The surface this binder covers is a long, mostly helical face of a LemA family protein, with hydrophobic patches set among charged side chains and loops along its edge. The binder is an 88-residue minibinder that lays two helices against this face.

Target sequence: MRKFFTILAALASLSLTNCGYNAIQQNDEAVKSGWSEVVNQYQRRADLVPNLVNSVKGFAQQEKDVLLGVTNARAKVGSVQVTPEVLNDPAALQKFQAAQSELTSALSRLLVVTENYPQLKSDQLFRDLVAQLEGTENRIAVARNRYIKAVQDYNVGIRTFPNNLTAMMFGYKEKANFTVDNEKSISTAPKVDFNVPPPAAQTPSPAPAPAPTPPAAIPAPAK

Starting binder sequence: SERYERLMRALETVNRITQILVAGAIIYYGRQGDLAAGAIVISIILAVNERINRRLIKAMDEATEEFFEALPENPGPYREALRRLRGQ

A model of the two together, with the target as the first chain:
Amino acid sequence: MRKFFTILAALASLSLTNCGYNAIQQNDEAVKSGWSEVVNQYQRRADLVPNLVNSVKGFAQQEKDVLLGVTNARAKVGSVQVTPEVLNDPAALQKFQAAQSELTSALSRLLVVTENYPQLKSDQLFRDLVAQLEGTENRIAVARNRYIKAVQDYNVGIRTFPNNLTAMMFGYKEKANFTVDNEKSISTAPKVDFNVPPPAAQTPSPAPAPAPTPPAAIPAPAK
Amino acid sequence: SERYERLMRALETVNRITQILVAGAIIYYGRQGDLAAGAIVISIILAVNERINRRLIKAMDEATEEFFEALPENPGPYREALRRLRGQ
């Protein structure tokens, strides 16, 4: 009698663990797939950079610092780890985001400069590259949002009864996310800064003046 | 975001309380031998847990959507520059 109940309890426990295991594994694969898509879209953006730089160079040769900035940011993006191990390493994910943010900022500066060159703006090759860049930025946003949601579903899944018991038994841990683990760095990086008010945390002190205190604040006319 | 983190912690807490309540109900009604009452009580506990989980997940989805709208491709000057160069 006791051996029969023990065997039945063991079989029930195994069944519950298997159901939770499959659900967690499905969410894990969704995170990996989402990450792969994010990497692919960011790589597509990086691949546009050489052609964009060459197109701009033909019309705006004196903008060497901006062109060099974009080229260097693209090189840095190419050097950052993109393997699935990043999903378990918030520092590695933060490096990836920082590199991509640097490229975004450099591209922003390039695009602002190009507005001063009417012949460049009317050039068919340049307009085609800008259209591709815009399309790629939209695809990046979609891929990134899907990844963020997939990580949320995984992290919720390992905390929800009864799957949280399976997660505790197998030692499943939460995965790194763009929003959850590095909000300070990400909120700096995602904004494209055309010298709108510098956020106190992201562009401290170096560019314009002393640290952003209320007296150093931005509303010039009100002062 | 702080709101997202609080919601995630609340979700974890609610599900741990549900574990305790289910275990307690199994022990209590198992000792009483009243399997029908135990099944009813456990079913109510799980239904309440599911409802609370849905509300918390919905709130986290809302917090995440607000975060998506704050990301650079939404209100960013970069996106505006792209549109202007496109011939907007």

Every structure and every effect on binding described here is a computer prediction, with nothing measured. Each step makes one or two replacements in the parent sequence, meaning the best design so far, and is judged against it.

## Step 1: M60E and L85M

Note: M60E with L85M is expected to weaken the complex greatly. In the binder's second helix, Met60 packs against target Val156, whereas glutamate lies against Gln152, and neighboring binder Asp61 loses its hydrogen bond to that glutamine. Met85 keeps the leucine's contacts with target Lys121, Phe126 and Val130 but loses Leu111. Placing a charge beside a hydrophobic patch is a plausible cost, though this step cannot separate the replacements.

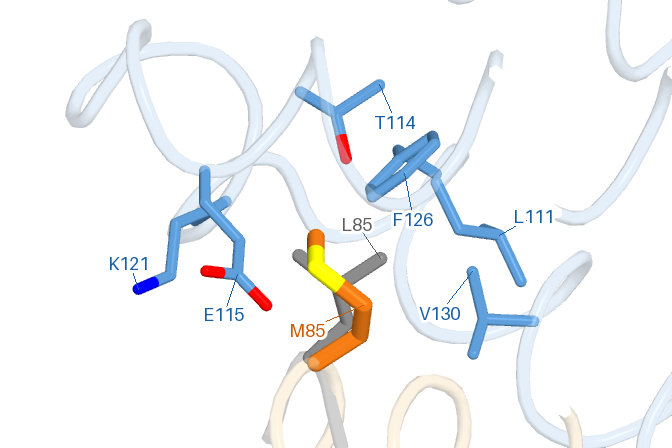
L85M near target Leu111, Lys121, Phe126 and Val130, with the old side chain gray, the new one orange and target residues blue. Dashes in these pictures mark polar contacts in a single prediction; the description keeps to bonds found in a majority of the models.

## Step 2: N53P and E73D

My read on N53P with E73D is a large predicted loss in affinity. In the parent sequence, these second-helix residues only graze the target, Asn53 at Thr160 and Glu73 at Arg144. The variant cannot be placed on the target reliably, so there are no new contacts to interpret. Proline lacks the backbone hydrogen that a helix needs, which makes a disturbed helix a reasonable suspicion.

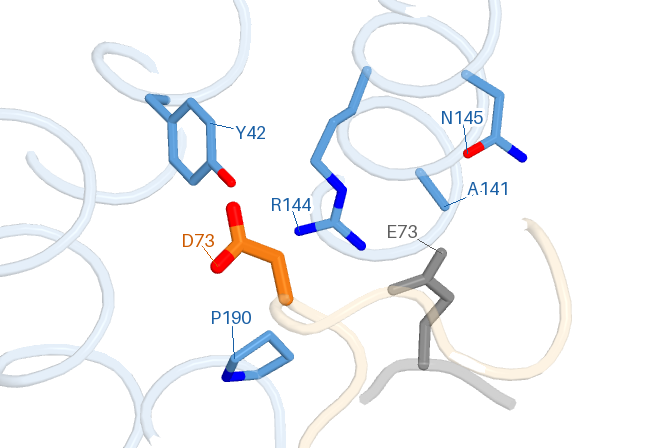
E73D near target Ala141, Arg144 and Asn145, with the variant laid onto the earlier design's pose.

## Step 3: L11Q

The likely effect of L11Q is that binding gets weaker. Leu11, in the binder's first helix, packs against target Val156. Glutamine instead hydrogen-bonds to Thr160, and the binder shifts: its Met8 leaves Asn155 and Val156, while its Asp61 loses the bond to Gln152 and approaches the like-charged target Asp153. The new hydrogen bond apparently cannot repay the lost hydrophobic packing.

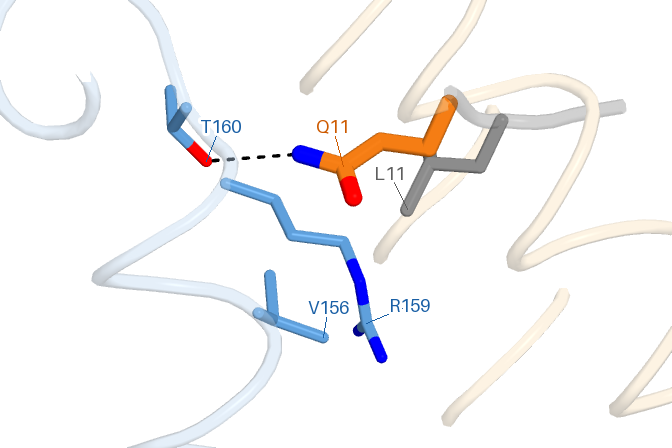
L11Q beside target Val156, Arg159 and Thr160.

## Step 4: F68Q and L82E

As far as binding the target goes, F68Q with L82E is predicted to be about neutral. Gln68, in the second helix, retains the phenylalanine's packing on target Asn145 and Ile148 and adds a hydrogen bond to the Asn145 backbone. Glu82 gives up the leucine's hold on target Leu111, Leu133 and Glu134. Nearby, binder Arg79 loses its hydrogen bond to Asn138, and Arg86 its salt bridge to Glu134. Either gains and losses cancel or these contacts matter little.

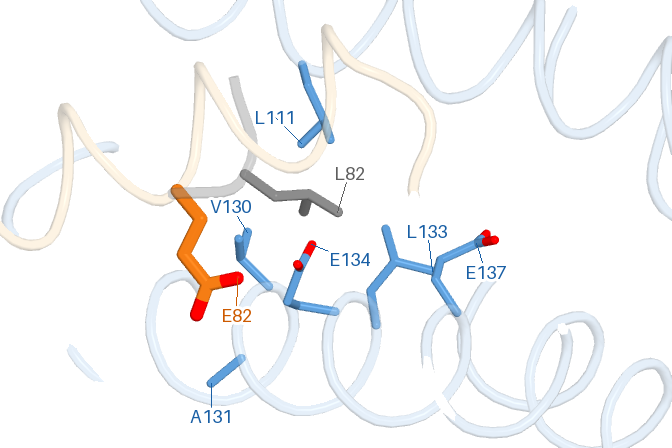
L82E among target Leu111, Leu133, Glu134 and Glu137.

## Step 5: L82A

Note: L82A is expected to leave the complex essentially unchanged. Alanine loses the leucine's packing and only brushes target Val130. Binder Tyr78 loses its hydrogen bond to Glu137 and binder Leu85 leaves Leu111, although binder Ala81 now settles against that leucine. Together with step 4, this suggests that position 82 contributes less than its contacts imply.

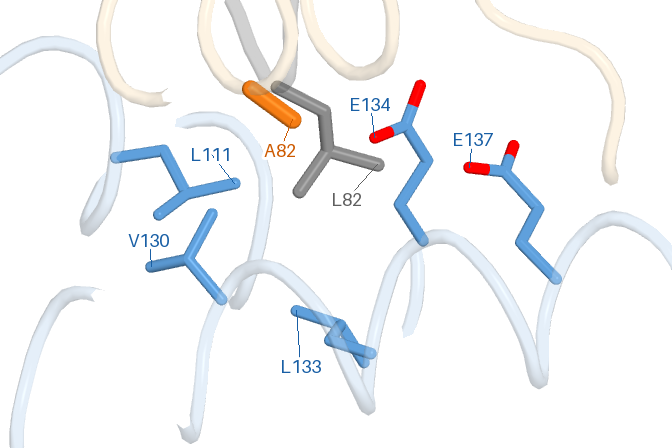
L82A near target Leu111, Val130, Leu133 and Glu134.

## Step 6: P72I and L85M

Here's my read on P72I with L85M: probably no real difference in predicted affinity. Binder Pro72 grazes target Arg144, and isoleucine finds no lasting contact. Met85 covers Leu111, Phe126 and Val130 but not Lys121. The binder shifts, and its Glu65 takes over the salt bridge to target Lys149 from Asp61. Since methionine is tolerated at 85 here, M60E becomes the likelier cause of the loss in step 1.

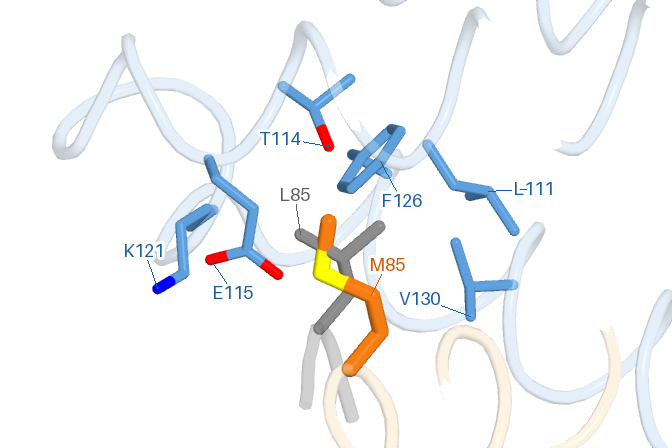
L85M beside target Leu111, Phe126 and Val130.

## Step 7: P77Y

The likely effect of P77Y is that binding gets neither stronger nor weaker. Neither proline nor tyrosine at this second-helix position makes a persistent target contact. Elsewhere, binder Glu65 and Phe68 engage target Lys149, while binder Arg79 lets go of Asn138. A large aromatic side chain seems to offer little when it has no surface to rest on.

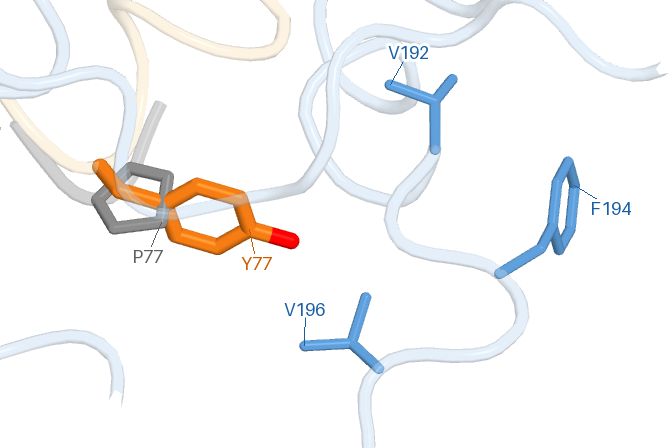
P77Y with target Val192, Phe194 and Val196.

## Step 8: N53Q and D61E

For binding to the target, N53Q with D61E is predicted to be strongly detrimental. Binder Gln53 packs on target Thr160, which asparagine hardly reaches. Binder Asp61, however, forms a salt bridge with Lys149 and a hydrogen bond with Gln152, and glutamate keeps neither. Binder Asn15 also loses its packing on Arg159. Polar contacts depend on geometry as well as charge, so the longer acid may fit poorly, though N53Q could share the cost.

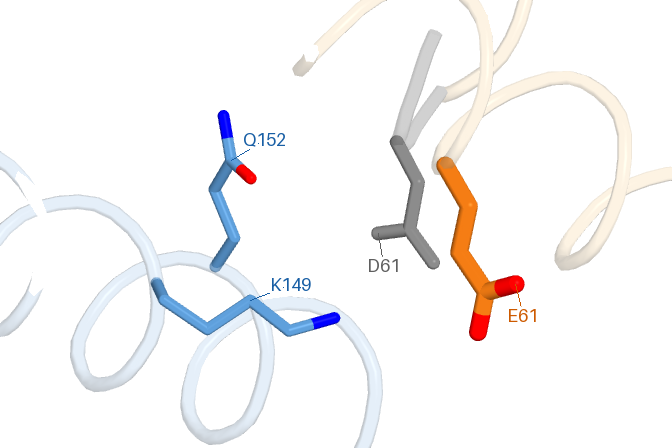
D61E beside target Lys149 and Gln152.

## Step 9: M8K

Note: M8K is expected to weaken the complex. Met8, in the first helix, lies across target Asn155, Val156 and Arg159. Lysine gains a salt bridge to Glu174, but loses Asn155 and Val156 and brings its positive charge close to Arg159. Repulsion and lost packing probably outweigh the new ion pair.

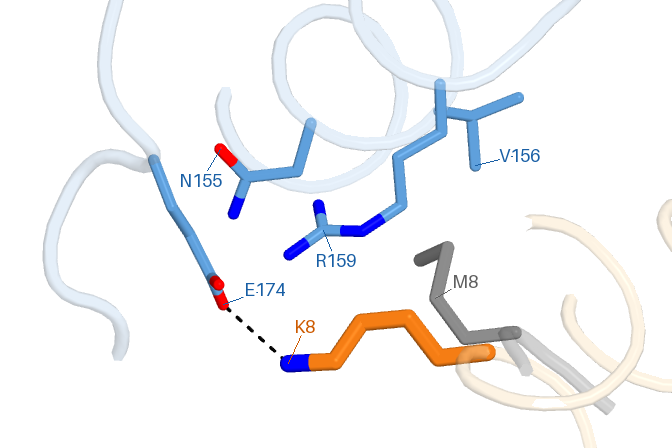
M8K among target Asn155, Val156, Arg159 and Glu174.

## Step 10: P72D

My read on P72D is a probable gain in predicted affinity. Where binder Pro72 only skims target Arg144, aspartate forms a salt bridge with it, and binder Ala81 also gains packing on Leu111. Isoleucine brought no evident benefit here in step 6, so the complementary charge seems to matter more than removing proline. This variant becomes the parent sequence.

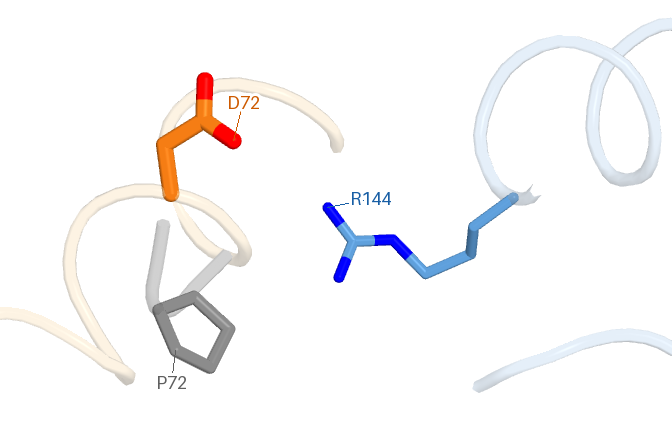
P72D beside target Arg144, with the old binder laid onto the new pose.

## Step 11: I57A and F68P

The likely effect of I57A with F68P is that binding gets much weaker. Binder Ile57 packs on target Val156, which alanine no longer reaches. Pro68 loses Ile148 and keeps only a glancing contact with Asn145, while adjacent binder Phe67 comes away from target Phe178 and Thr179. Both replacements remove packing, and proline may also distort the second helix, so neither can be blamed alone.

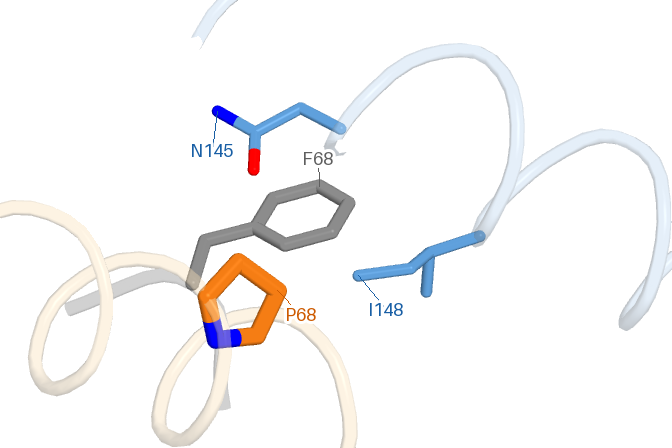
F68P beside target Asn145 and Ile148.

## Step 12: R31L and F68L

Where target binding is concerned, R31L with F68L is computed to be roughly neutral. Position 31, in the first helix, has no stable target contact with either side chain. Leu68 packs on target Asn145 and Ile148 as phenylalanine does, suggesting that an aromatic ring is unnecessary there. The salt bridge from binder Asp61 to Lys149 disappears without evident cost.

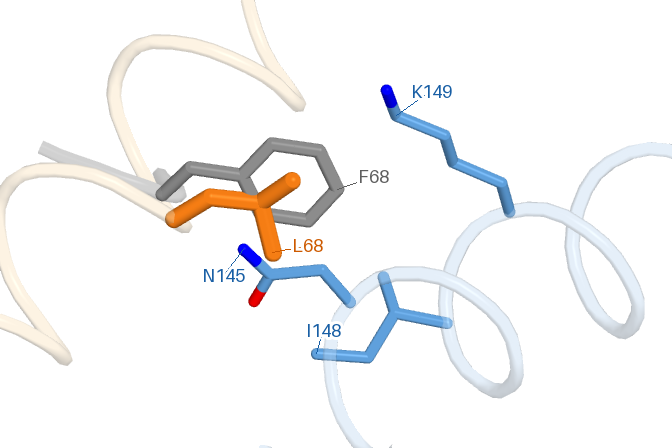
F68L near target Asn145, Ile148 and Lys149.

## Step 13: M8F and F68I

Note: M8F with F68I is expected to strengthen the complex. Binder Phe8 keeps the methionine's contacts and extends to target Glu174, covering this patch without the charge that lysine brought. Ile68 holds Asn145 and Ile148 and adds Lys149. Binder Arg9 gains a salt bridge to Glu174, although binder Glu12 now sits near that like charge, and Glu65 takes over from Asp61 at Lys149. Broader packing may explain the gain, which belongs to the pair. Both replacements enter the parent sequence.

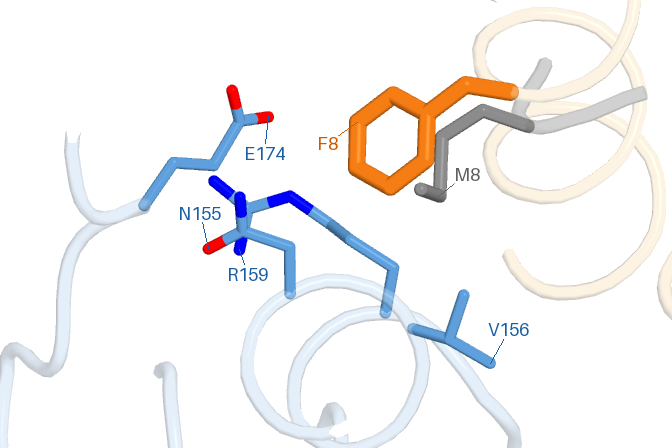
M8F among target Asn155, Val156, Arg159 and Glu174.

## Step 14: Q19H and A70I

Here's my read on Q19H with A70I: probably little change in modelled affinity. His19, in the first helix, preserves the glutamine's packing on target Phe161 and Leu165 but drops its hydrogen bond to Asn164. Ile70, in the second, just reaches target Val180, where alanine has no consistent contact. Binder Val22 loses Phe161 and Arg79 loses Glu137, apparently at little net cost.

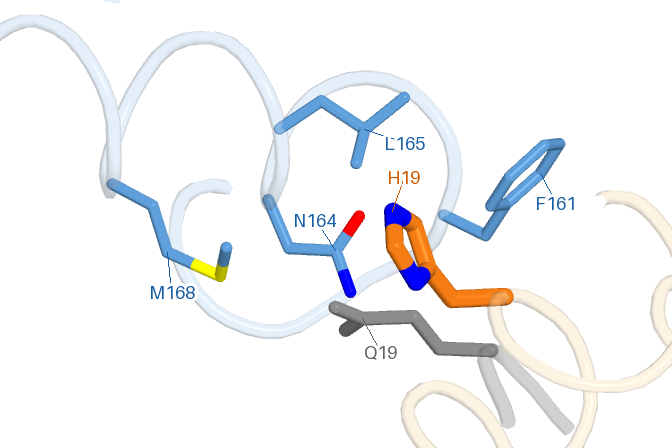
Q19H near target Phe161, Asn164 and Leu165.

## Step 15: Q19M and F67N

The likely effect of Q19M with F67N is that binding gets stronger. Binder Met19 gives up the bond to target Asn164 but adds Met168 to its packing on Phe161 and Leu165, a hydrophobic group that suits methionine. Binder Phe67 rests on target Ile148, Phe178, Thr179 and Val180; asparagine instead hydrogen-bonds to the backbone of Phe178 and Val180. Binder Leu71 now packs on Phe178 and Thr179, perhaps making up for the ring, and the backbone of binder Asn15 bonds to Asn164. Either replacement could drive the gain, and both are kept.

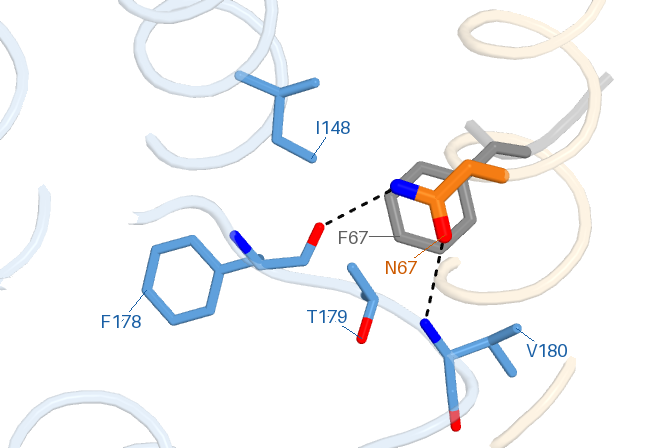
F67N beside target Ile148, Phe178, Thr179 and Val180.

## What the predictions favor

The best design overall carries M8F, Q19M, F67N, F68I and P72D. It is predicted to bind far better than the starting design, and its interface is modelled with confidence.

Final binder sequence: SERYERLFRALETVNRITMILVAGAIIYYGRQGDLAAGAIVISIILAVNERINRRLIKAMDEATEENIEALDENPGPYREALRRLRGQ

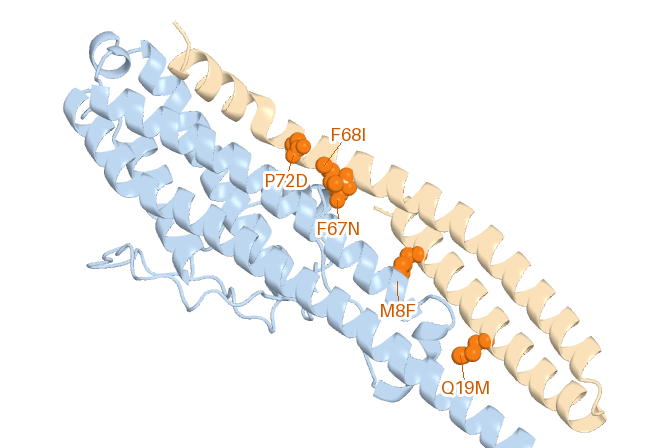
The whole final complex, with the target pale blue, the binder pale orange and side chains that differ from the start as orange spheres.

The predictions favor uncharged, hydrophobic cover around target Val156 and Arg159, supplied by binder Phe8, Leu11, Ile57 and Met60. Position 19 accommodates several side chains, with methionine reaching across the target's Phe161, Leu165 and Met168 patch. Position 68 needs enough side chain to reach target Ile148, but it need not be aromatic. Binder Tyr78 and Leu85 cover the patch around target Leu111, although tyrosine is never varied and nearby position 82 is forgiving.

Among polar contacts, the models favor aspartate at 72 facing target Arg144 and, alongside Met19, asparagine at 67 facing the loop backbone. Asp61 is worth keeping, seemingly more for its bond to Gln152 than for its dispensable salt bridge. The changes to avoid are lysine at 8, glutamine at 11 and, on evidence from paired replacements, glutamate at 60 or 61, alanine at 57 and proline at 53 or 68.